# Mutations at the interface between a nanobody and an inhibitor I9 domain-containing protein

The target, an inhibitor I9 domain-containing protein from Aspergillus: MKSLPTLFLGCLSLSFANPIVVTYPKDTPPSVLENAMKSVIDAGGRITHRFQLINGFSADAPESAVQQISVQSAKYNPTIENDLPVSIQ

The starting nanobody (VHH): QVQLQESGGGLVQAGGSLRLSCAASGSISGFVFMDWDRQAPGKQRELVATILSKGLTGYADSVKGRFTISRDNAKNTVYLQMNSLKPEDTAVYYCNALRWTASGDKTEYWGQGTQVTVSS

Structure prediction before any mutation:
């Protein structure tokens, strides 16, 4: 029985949330945006800003939330920007 | 440290045009968004226009079709082109921006404002 492998390195990995911006076309139902924000919160991220004039939000989100938003929103043509510049103060 | 400075305000007749500028002391490519807000005397501040880092824009219903927000990353400047101005557009106009830091903090930056007065 080979039960050895073990990659415990994965168990000790730090998970980082990264800044993202998610936007949808203007005619997207409000529930799509709400579900996307919920996916971020459920994954342990946070909503940093909800845009008032654009159908979207910015967030600090783990990769798992980004993947879930992509899947659950696919037919609504979301734009997800997860390579935003981050500045150090 | 980034500072924002508005300019281009003034007195103009109804139906006229002005272009406001918001100059940043550093690169604007790192901002999540930049906004123009306005505040008329005795009124609450009102969001007028938004531009995101990749150029997507949004406008308040009261200014759609008359105002255009734009950005010039080489000059680190955001503009508000205001056409067909009305007396109800009279206000102090502010630019503001949000930057995300690597430490997880967000920082909001505000300018000092520029006065726009539209006469009958």
């Amino acid at each position: 029985m080979k039960s050895l492998p073990t990659l415990f390195l994965g168990c000790l990995s730090l998970s980082f949330a990264n800044p993202i911006v998610v936007t949808y076309p203007k005619d997207t139902p409000p529930s799509v945006l709400e579900n996307a924000m919920k996916s971020v919160i459920d994954a342990g991220g946070r909503i940093t800003h909800r845009f008032q004039l654009i159908n979207g939000f910015s967030a600090d989100a783990p990769e798992s939330a980004v993947q879930q938003i992509s899947v659950q929103s696919a037919k609504y043509n979301p734009t997800i920007e997860n390579d935003l510049p981050v500045s150090i103060q | 440290q980034v500072q924002l400075q508005e300019s281009g305000g003034g007195l103009v007749q109804a139906g006229g045009s002005l272009r406001l500028s918001c100059a940043a002391s550093g690169s604007i490519s790192g901002f999540v968004f930049m906004d123009w807000d306005r505040q008329a005397p005795g009124k609450q501040r009102e969001l007028v226009a938004t531009i995101l880092s990749k150029g997507l824009t949004g406008y308040a219903d009261s200014v759609k079709g008359r105002f255009t927000i734009s950005r010039d990353n080489a000059k680190n400047t955001v503009y508000l082109q205001m056409n067909s101005l009305k007396p109800e557009d009279t206000a102090v106009y502010y630019c503001n921006a949000l930057r995300w830091t690597a430490s997880g903090d967000k920082t909001e930056y505000w300018g000092q404002g520029t006065q726009v007065t539209v006469s009958s």

The site combined strands, a largely hydrophobic loop (target F51 to I54) and the target's C-terminal tail. Initially, binder F33 in CDR1 lay against target H49 and F51, while CDR2 and framework L47 covered the loop. CDR3 reached target R46 and T48, and its W100 and A102 formed backbone hydrogen bonds with target S87 in the tail.

All structures and binding outcomes here came from computation, and none from experiment. Numbering is sequential along each chain, not by an antibody scheme. Each step mutated the parent, meaning the best binder up to that point.

## CDR3 and its neighbours along the target's tail

Step 1 changed K to N at position 54, Y to I at position 59 and W to Q at position 100, for a predicted loss. Q100 hydrogen-bonded to target T48 and A59, but binder positions 100 and 102 both lost their backbone bonds to target S87. The other mutations left their contacts similar, so weaker pairing with the tail is a plausible cause.

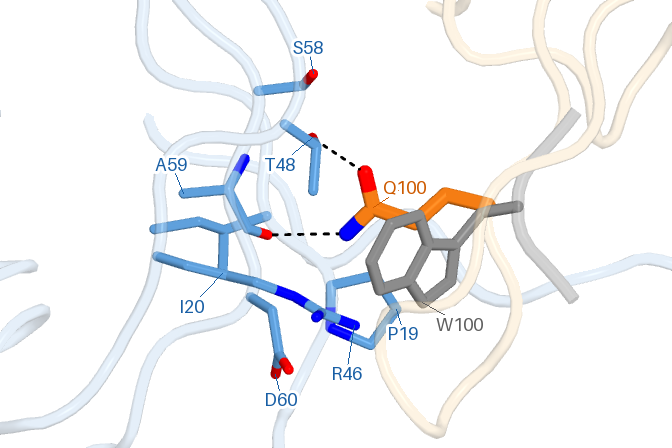
W to Q at position 100 near target P19, T48 and A59, with the old side chain gray, the new one orange and target residues blue. Each close-up shows one of several predicted models, with close polar atoms joined by dashes; some don't hold up in repeat predictions, and the text doesn't count them.

Step 2, G to S at position 30 and A to T at position 102, left predicted binding about the same. T102 kept the backbone bond to target S87 and added packing against target V86 and I88, without evident benefit. Position 30 still only grazed target P85. The parent was retained.

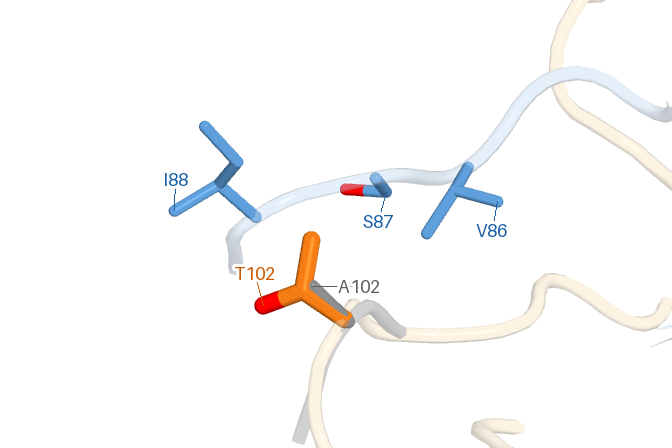
A to T at position 102, beside target V86, S87 and I88.

Step 3 combined W to L at position 100, T to R at position 101 and K to P at position 106. It was predicted to strengthen binding and became the parent. L100 touched less of the target than tryptophan had but kept the bond to target S87, while R101 only brushed the tail. P106 packed against target T48 in place of a hydrogen bond. Elsewhere, binder V32 met target F51, binder L98 met target H49, and binder D105 formed a salt bridge with target R46. Together, the mutations may have seated CDR3 better.

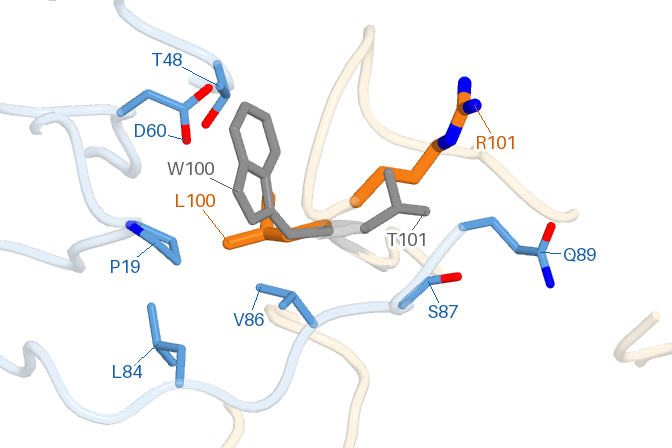
W to L at position 100 and T to R at position 101, with target P19, V86, S87 and Q89.

In step 4, Y to W at position 59, L to T at position 98 and L to F at position 100 made no clear difference to expected affinity and were not kept. F100 added contacts with target S58 and L84, but binder position 98 lost target H49 and binder V32 lost target F51. These changes may have cancelled out, with W59 remaining peripheral.

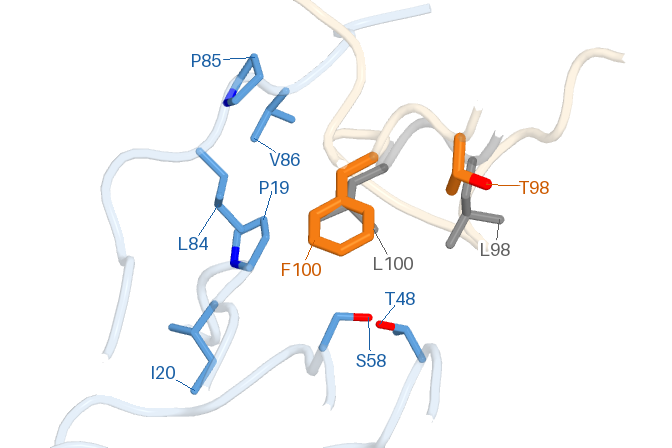
L to F at position 100 and L to T at position 98, with target P19, S58 and L84.

## The target's hydrophobic loop and the surrounding surface

Step 5 introduced F to E at position 33, G to Y at position 58 and S to Y at position 103. The predicted loss was large, and the binder could not be placed reliably. Glutamate may have been costly to bury against target H49 and F51, where binder F33 had rested, or Y58 may have crowded target L53 and I54.

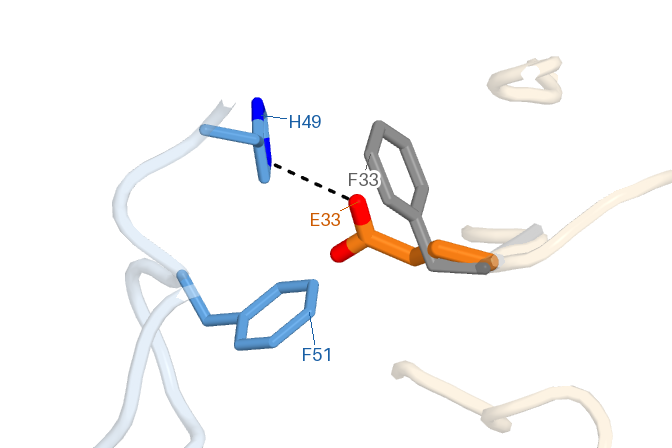
F to E at position 33, with target H49 and F51.

Step 6 made S to N at position 53, L to V at position 56 and D to E at position 105. Predicted binding held level, and the parent stood. N53 gained a hydrogen bond to target E81, perhaps offset by the shorter V56 losing target T23. E105 preserved the negative charge and the salt bridge to target R46.

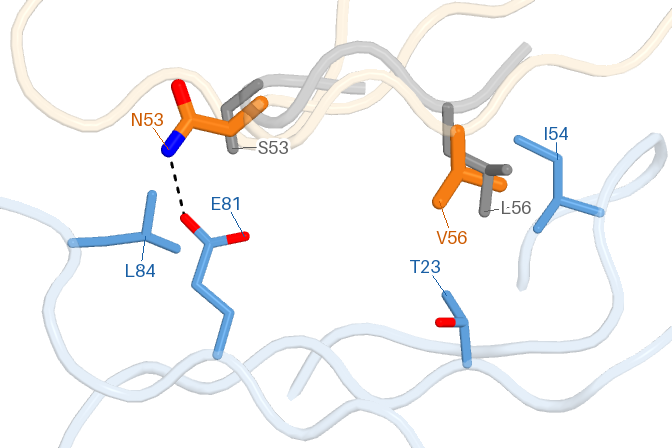
L to V at position 56 and S to N at position 53, with target T23, I54 and E81.

With K to A at position 54, L to R at position 56 and G to Q at position 58, the step 7 design was expected to be a much weaker binder. No dependable model of the complex emerged. The parent's K54 had touched target E81, and its L56 had covered target T23 and I54, a patch that may suit arginine poorly. Glycine 58 had also been replaced again.

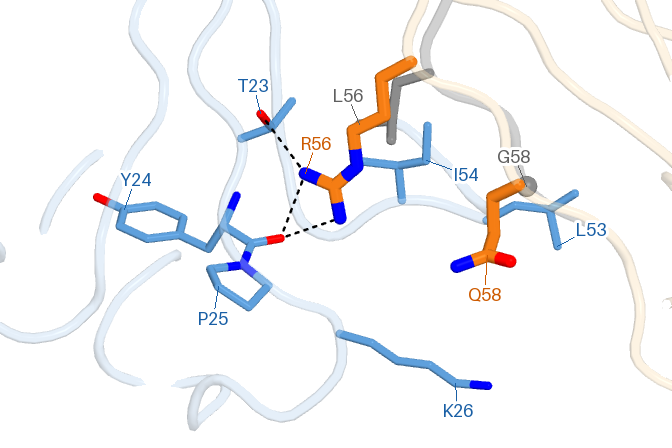
L to R at position 56 and G to Q at position 58, with target T23, K26, L53 and I54.

## The tail and the edges of the site

Step 8, Y to M at position 59 and L to F at position 100, was predicted to be neutral and was not adopted. F100 kept target P19 and S87 and added target T48, L84 and V86, while M59 scarcely reached target L53. As in step 4, broader aromatic packing came without an overall advantage.

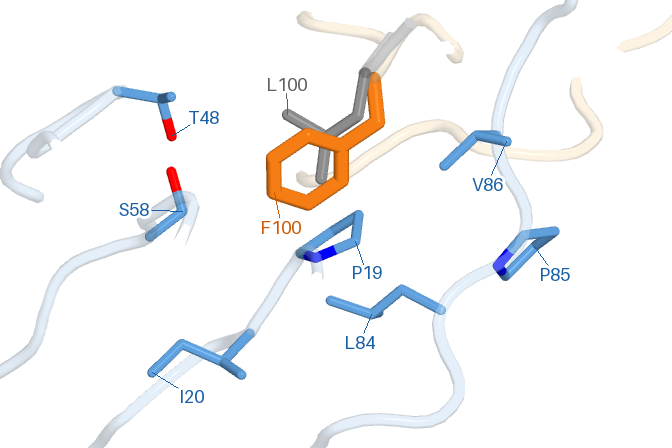
L to F at position 100, among target P19, T48, L84 and V86.

Step 9 changed G to Y at position 58, R to V at position 101 and A to W at position 102, and was predicted to destabilize the complex severely. The binder's placement was too uncertain to assign contacts. Tryptophan might have disturbed the backbone bond from position 102 to target S87, but this design also shared Y58 with step 5.

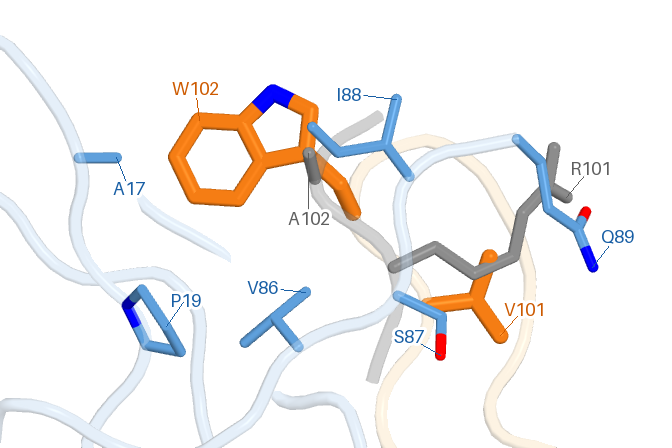
A to W at position 102 and R to V at position 101, along target V86 to Q89.

In step 10, G to K at position 30, G to V at position 58 and L to I at position 100 gave another large predicted loss, again without a reliable structure. Branching near the backbone at I100 could have strained its bond to target S87. However, replacement of binder G58 was the feature common to every unplaceable design so far.

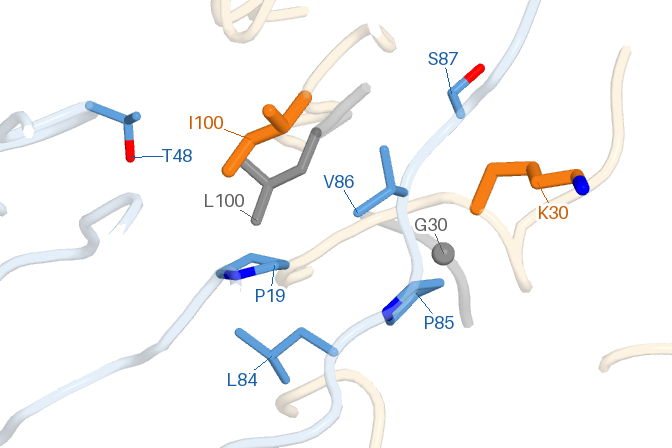
L to I at position 100 and G to K at position 30, with target P19, P85 and S87.

Step 11 made A to T at position 102 alone, with essentially no change in expected affinity. Threonine again added packing against target V86 and I88, and binder K54 gained a salt bridge to target D83. These extra contacts apparently contributed little, and alanine stayed.

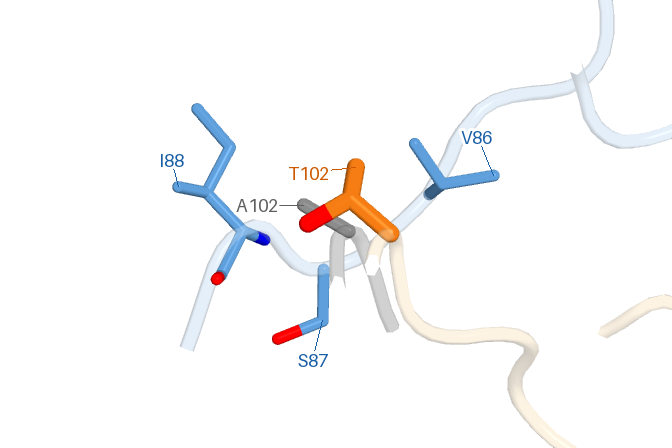
A to T at position 102, next to target V86, S87 and I88.

Step 12 combined R to K at position 99, R to S at position 101 and P to L at position 106, and was expected to reduce affinity. K99 gained a hydrogen bond to target S87, S101 lost a light touch on target Q89, and L106 still lay against target T48. The contacts do not readily explain the loss, although proline's rigidity may have mattered.

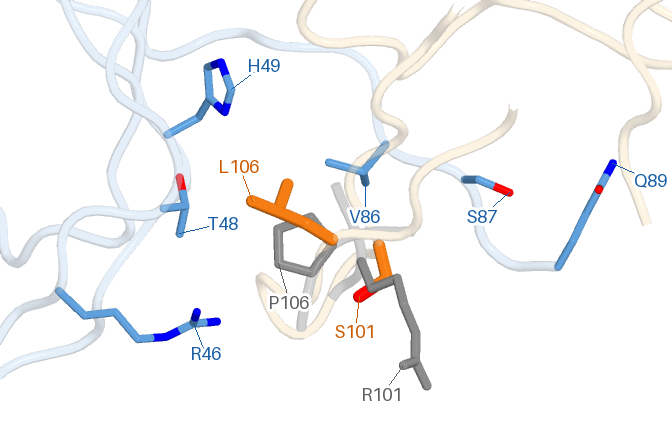
R to S at position 101 and P to L at position 106, with target T48, S87 and Q89.

## CDR1 and the loops on either side

Step 13, G to S at position 30 and V to L at position 32, produced a predicted gain and a new parent. The longer L32 kept target F51 and reached target S58. Binder S53 also gained packing with target P85, and binder L100 with target V86. Since S30 remained marginal and had appeared in the neutral step 2, leucine is the likelier contributor, though it was not tested alone.

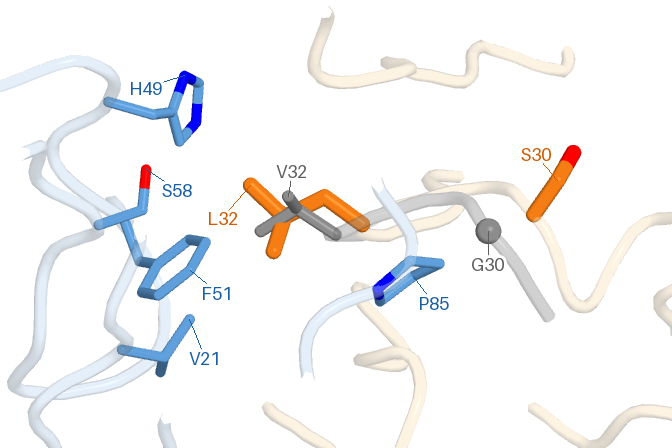
V to L at position 32 and G to S at position 30, with target F51, S58 and P85.

Step 14 introduced G to T at position 58, Y to L at position 59 and R to K at position 101, and was predicted to weaken binding greatly. T58 pressed against target L53 and I54, which glycine had only skimmed, while binder T50 lost target L53 and binder L56 lost target T23. This suggests that a side chain at 58 displaces its CDR2 neighbours. K101 also lacked the hydrogen bond that R101 made to the target Q89 backbone in this parent.

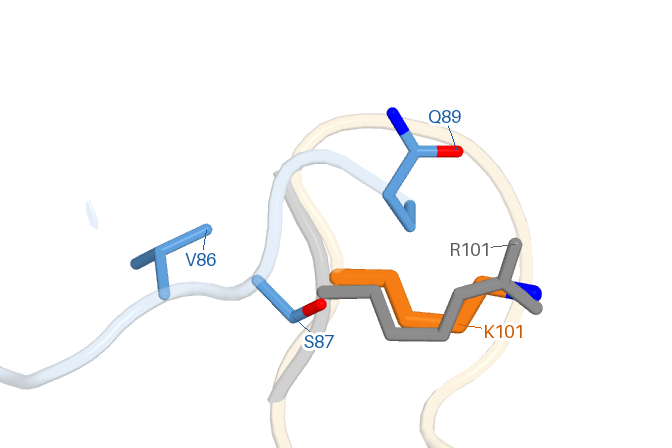
R to K at position 101, with target V86, S87 and Q89.

Step 15 restored three starting residues through L to V at position 32, L to W at position 100 and P to K at position 106. The design was expected to be a weaker binder. W100 spread widely and K106 hydrogen-bonded to the target T48 backbone, but V32 lost packing with target F51 and S58, and binder S53 lost target P85. The tryptophan's added contacts apparently did not compensate.

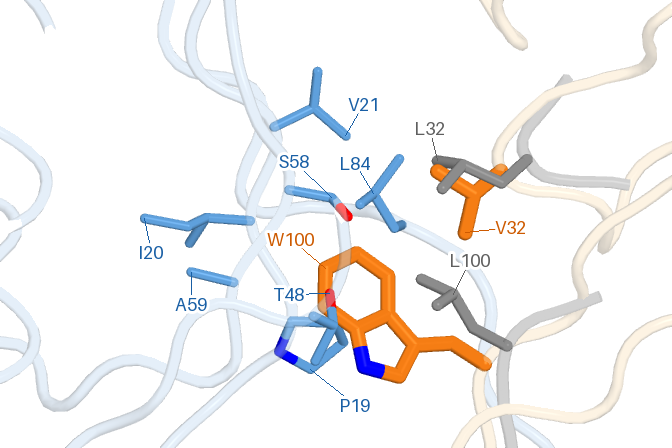
L to W at position 100 and L to V at position 32, with target P19, V21, T48 and S58.

Step 16, the single mutation F to K at position 33, was expected to enhance affinity and was carried forward. K33 lay against target H49 and F51, as phenylalanine had, so the contacts alone do not explain the gain. Lysine's methylene chain may preserve packing while its amine stays solvated.

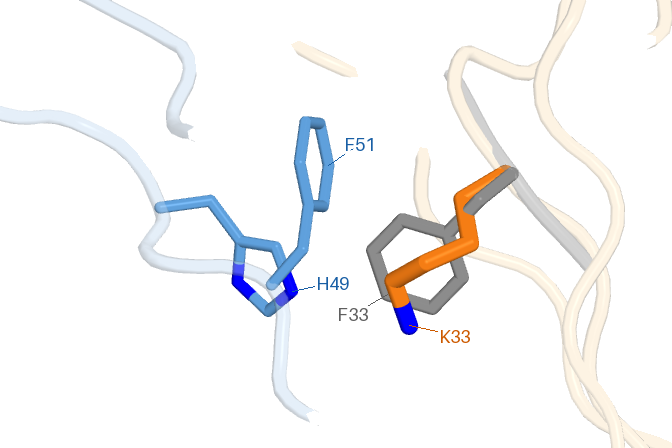
F to K at position 33, beside target H49 and F51.

## CDR2 and the target's strands

Step 17 changed L to F at position 56, L to P at position 98 and G to Q at position 104, with a large predicted loss. The binder shifted on the target. F56 exchanged target I54 for T79, P98 lost target H49, and Q104 lost the backbone hydrogen bond to target R46. Adding proline and removing glycine both restrict backbone geometry and may have reshaped CDR3.

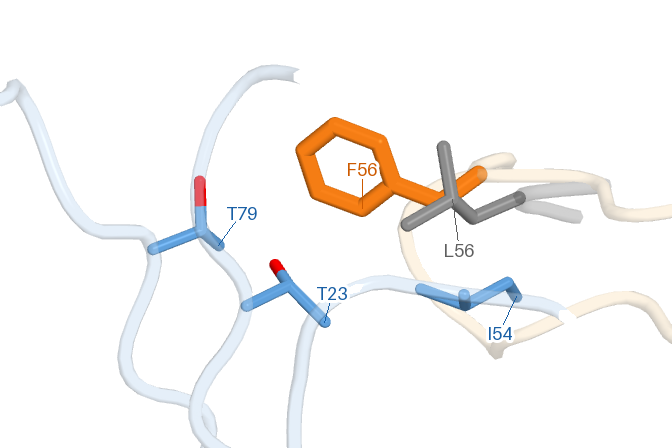
L to F at position 56, with target T23, I54 and T79.

In step 18, L to F at position 52 and S to Y at position 53 were predicted to destabilize the complex. F52 retained target F51 and I54, Y53 added target L84, and binder K54 formed a salt bridge with target E81. However, binder K33 lost target H49 and binder L56 lost target T23, suggesting that the added bulk disturbed nearby packing.

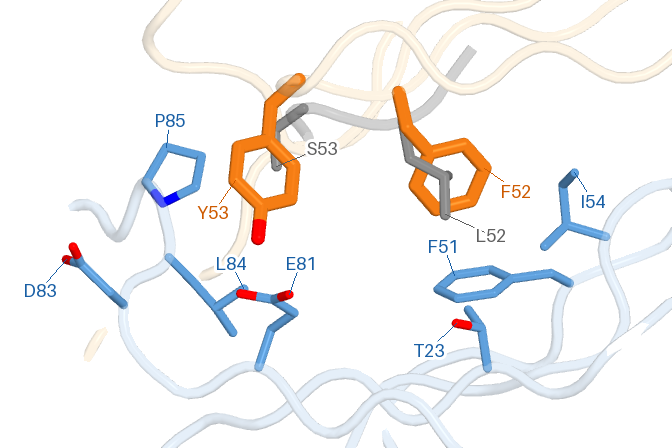
L to F at position 52 and S to Y at position 53, with target F51, I54, L84 and P85.

Step 19 made K to P at position 33, S to R at position 53 and R to G at position 101, and was predicted to weaken binding. R53 formed salt bridges with target E81 and D83, but P33 lost target H49 and G101 lost the bond to target Q89. CDR3 also gave up packing with target T48 and V86. These losses may have outweighed the new charge pairs.

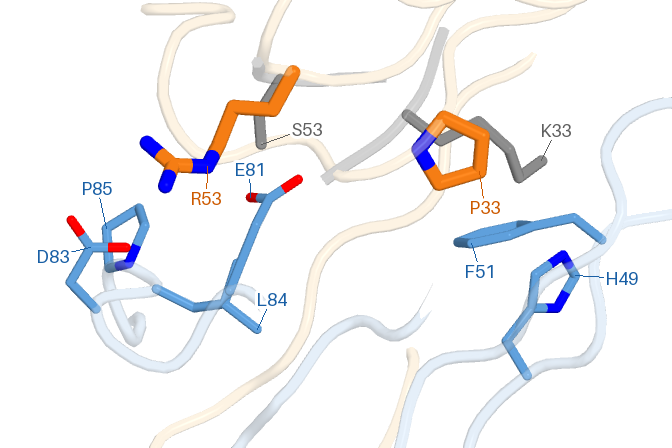
S to R at position 53 and K to P at position 33, with target H49, F51, E81 and D83.

## The whole interface

The best design came from step 16 and was expected to be a much stronger binder than the start, with a confidently modelled interface. It carried L100, R101 and P106 from step 3, S30 and L32 from step 13, and K33.

Its sequence: QVQLQESGGGLVQAGGSLRLSCAASGSISSFLKMDWDRQAPGKQRELVATILSKGLTGYADSVKGRFTISRDNAKNTVYLQMNSLKPEDTAVYYCNALRLRASGDPTEYWGQGTQVTVSS

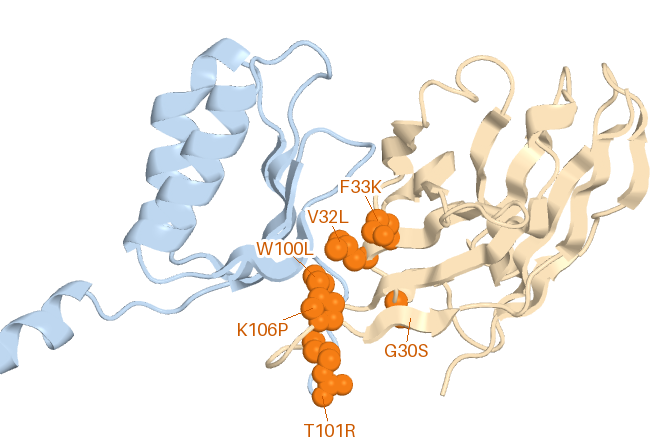
The final complex, with the target pale blue, the binder pale orange and side chains that differ from the start as orange spheres.

The predictions favor a CDR3 whose backbone pairs with target S87 through positions 100 and 102, supported by R101 at target Q89, G104 at target R46 and L98 at target H49. Leucine sufficed at 100, alongside proline at 106, and larger aromatic residues brought no evident advantage. Around target H49 and F51, they favor leucine at binder position 32 and lysine at 33, the only gain isolated to one mutation.

At the target's hydrophobic loop, the predictions favor keeping binder L47, L52 and L56, a small polar residue at 53 and glycine at 58. Every design with a side chain at 58 suffered a large predicted loss, although each carried other mutations. They also argue against aromatic bulk in CDR2 positions 52, 53 and 56, and against new contacts or salt bridges gained at the expense of existing packing and backbone bonds.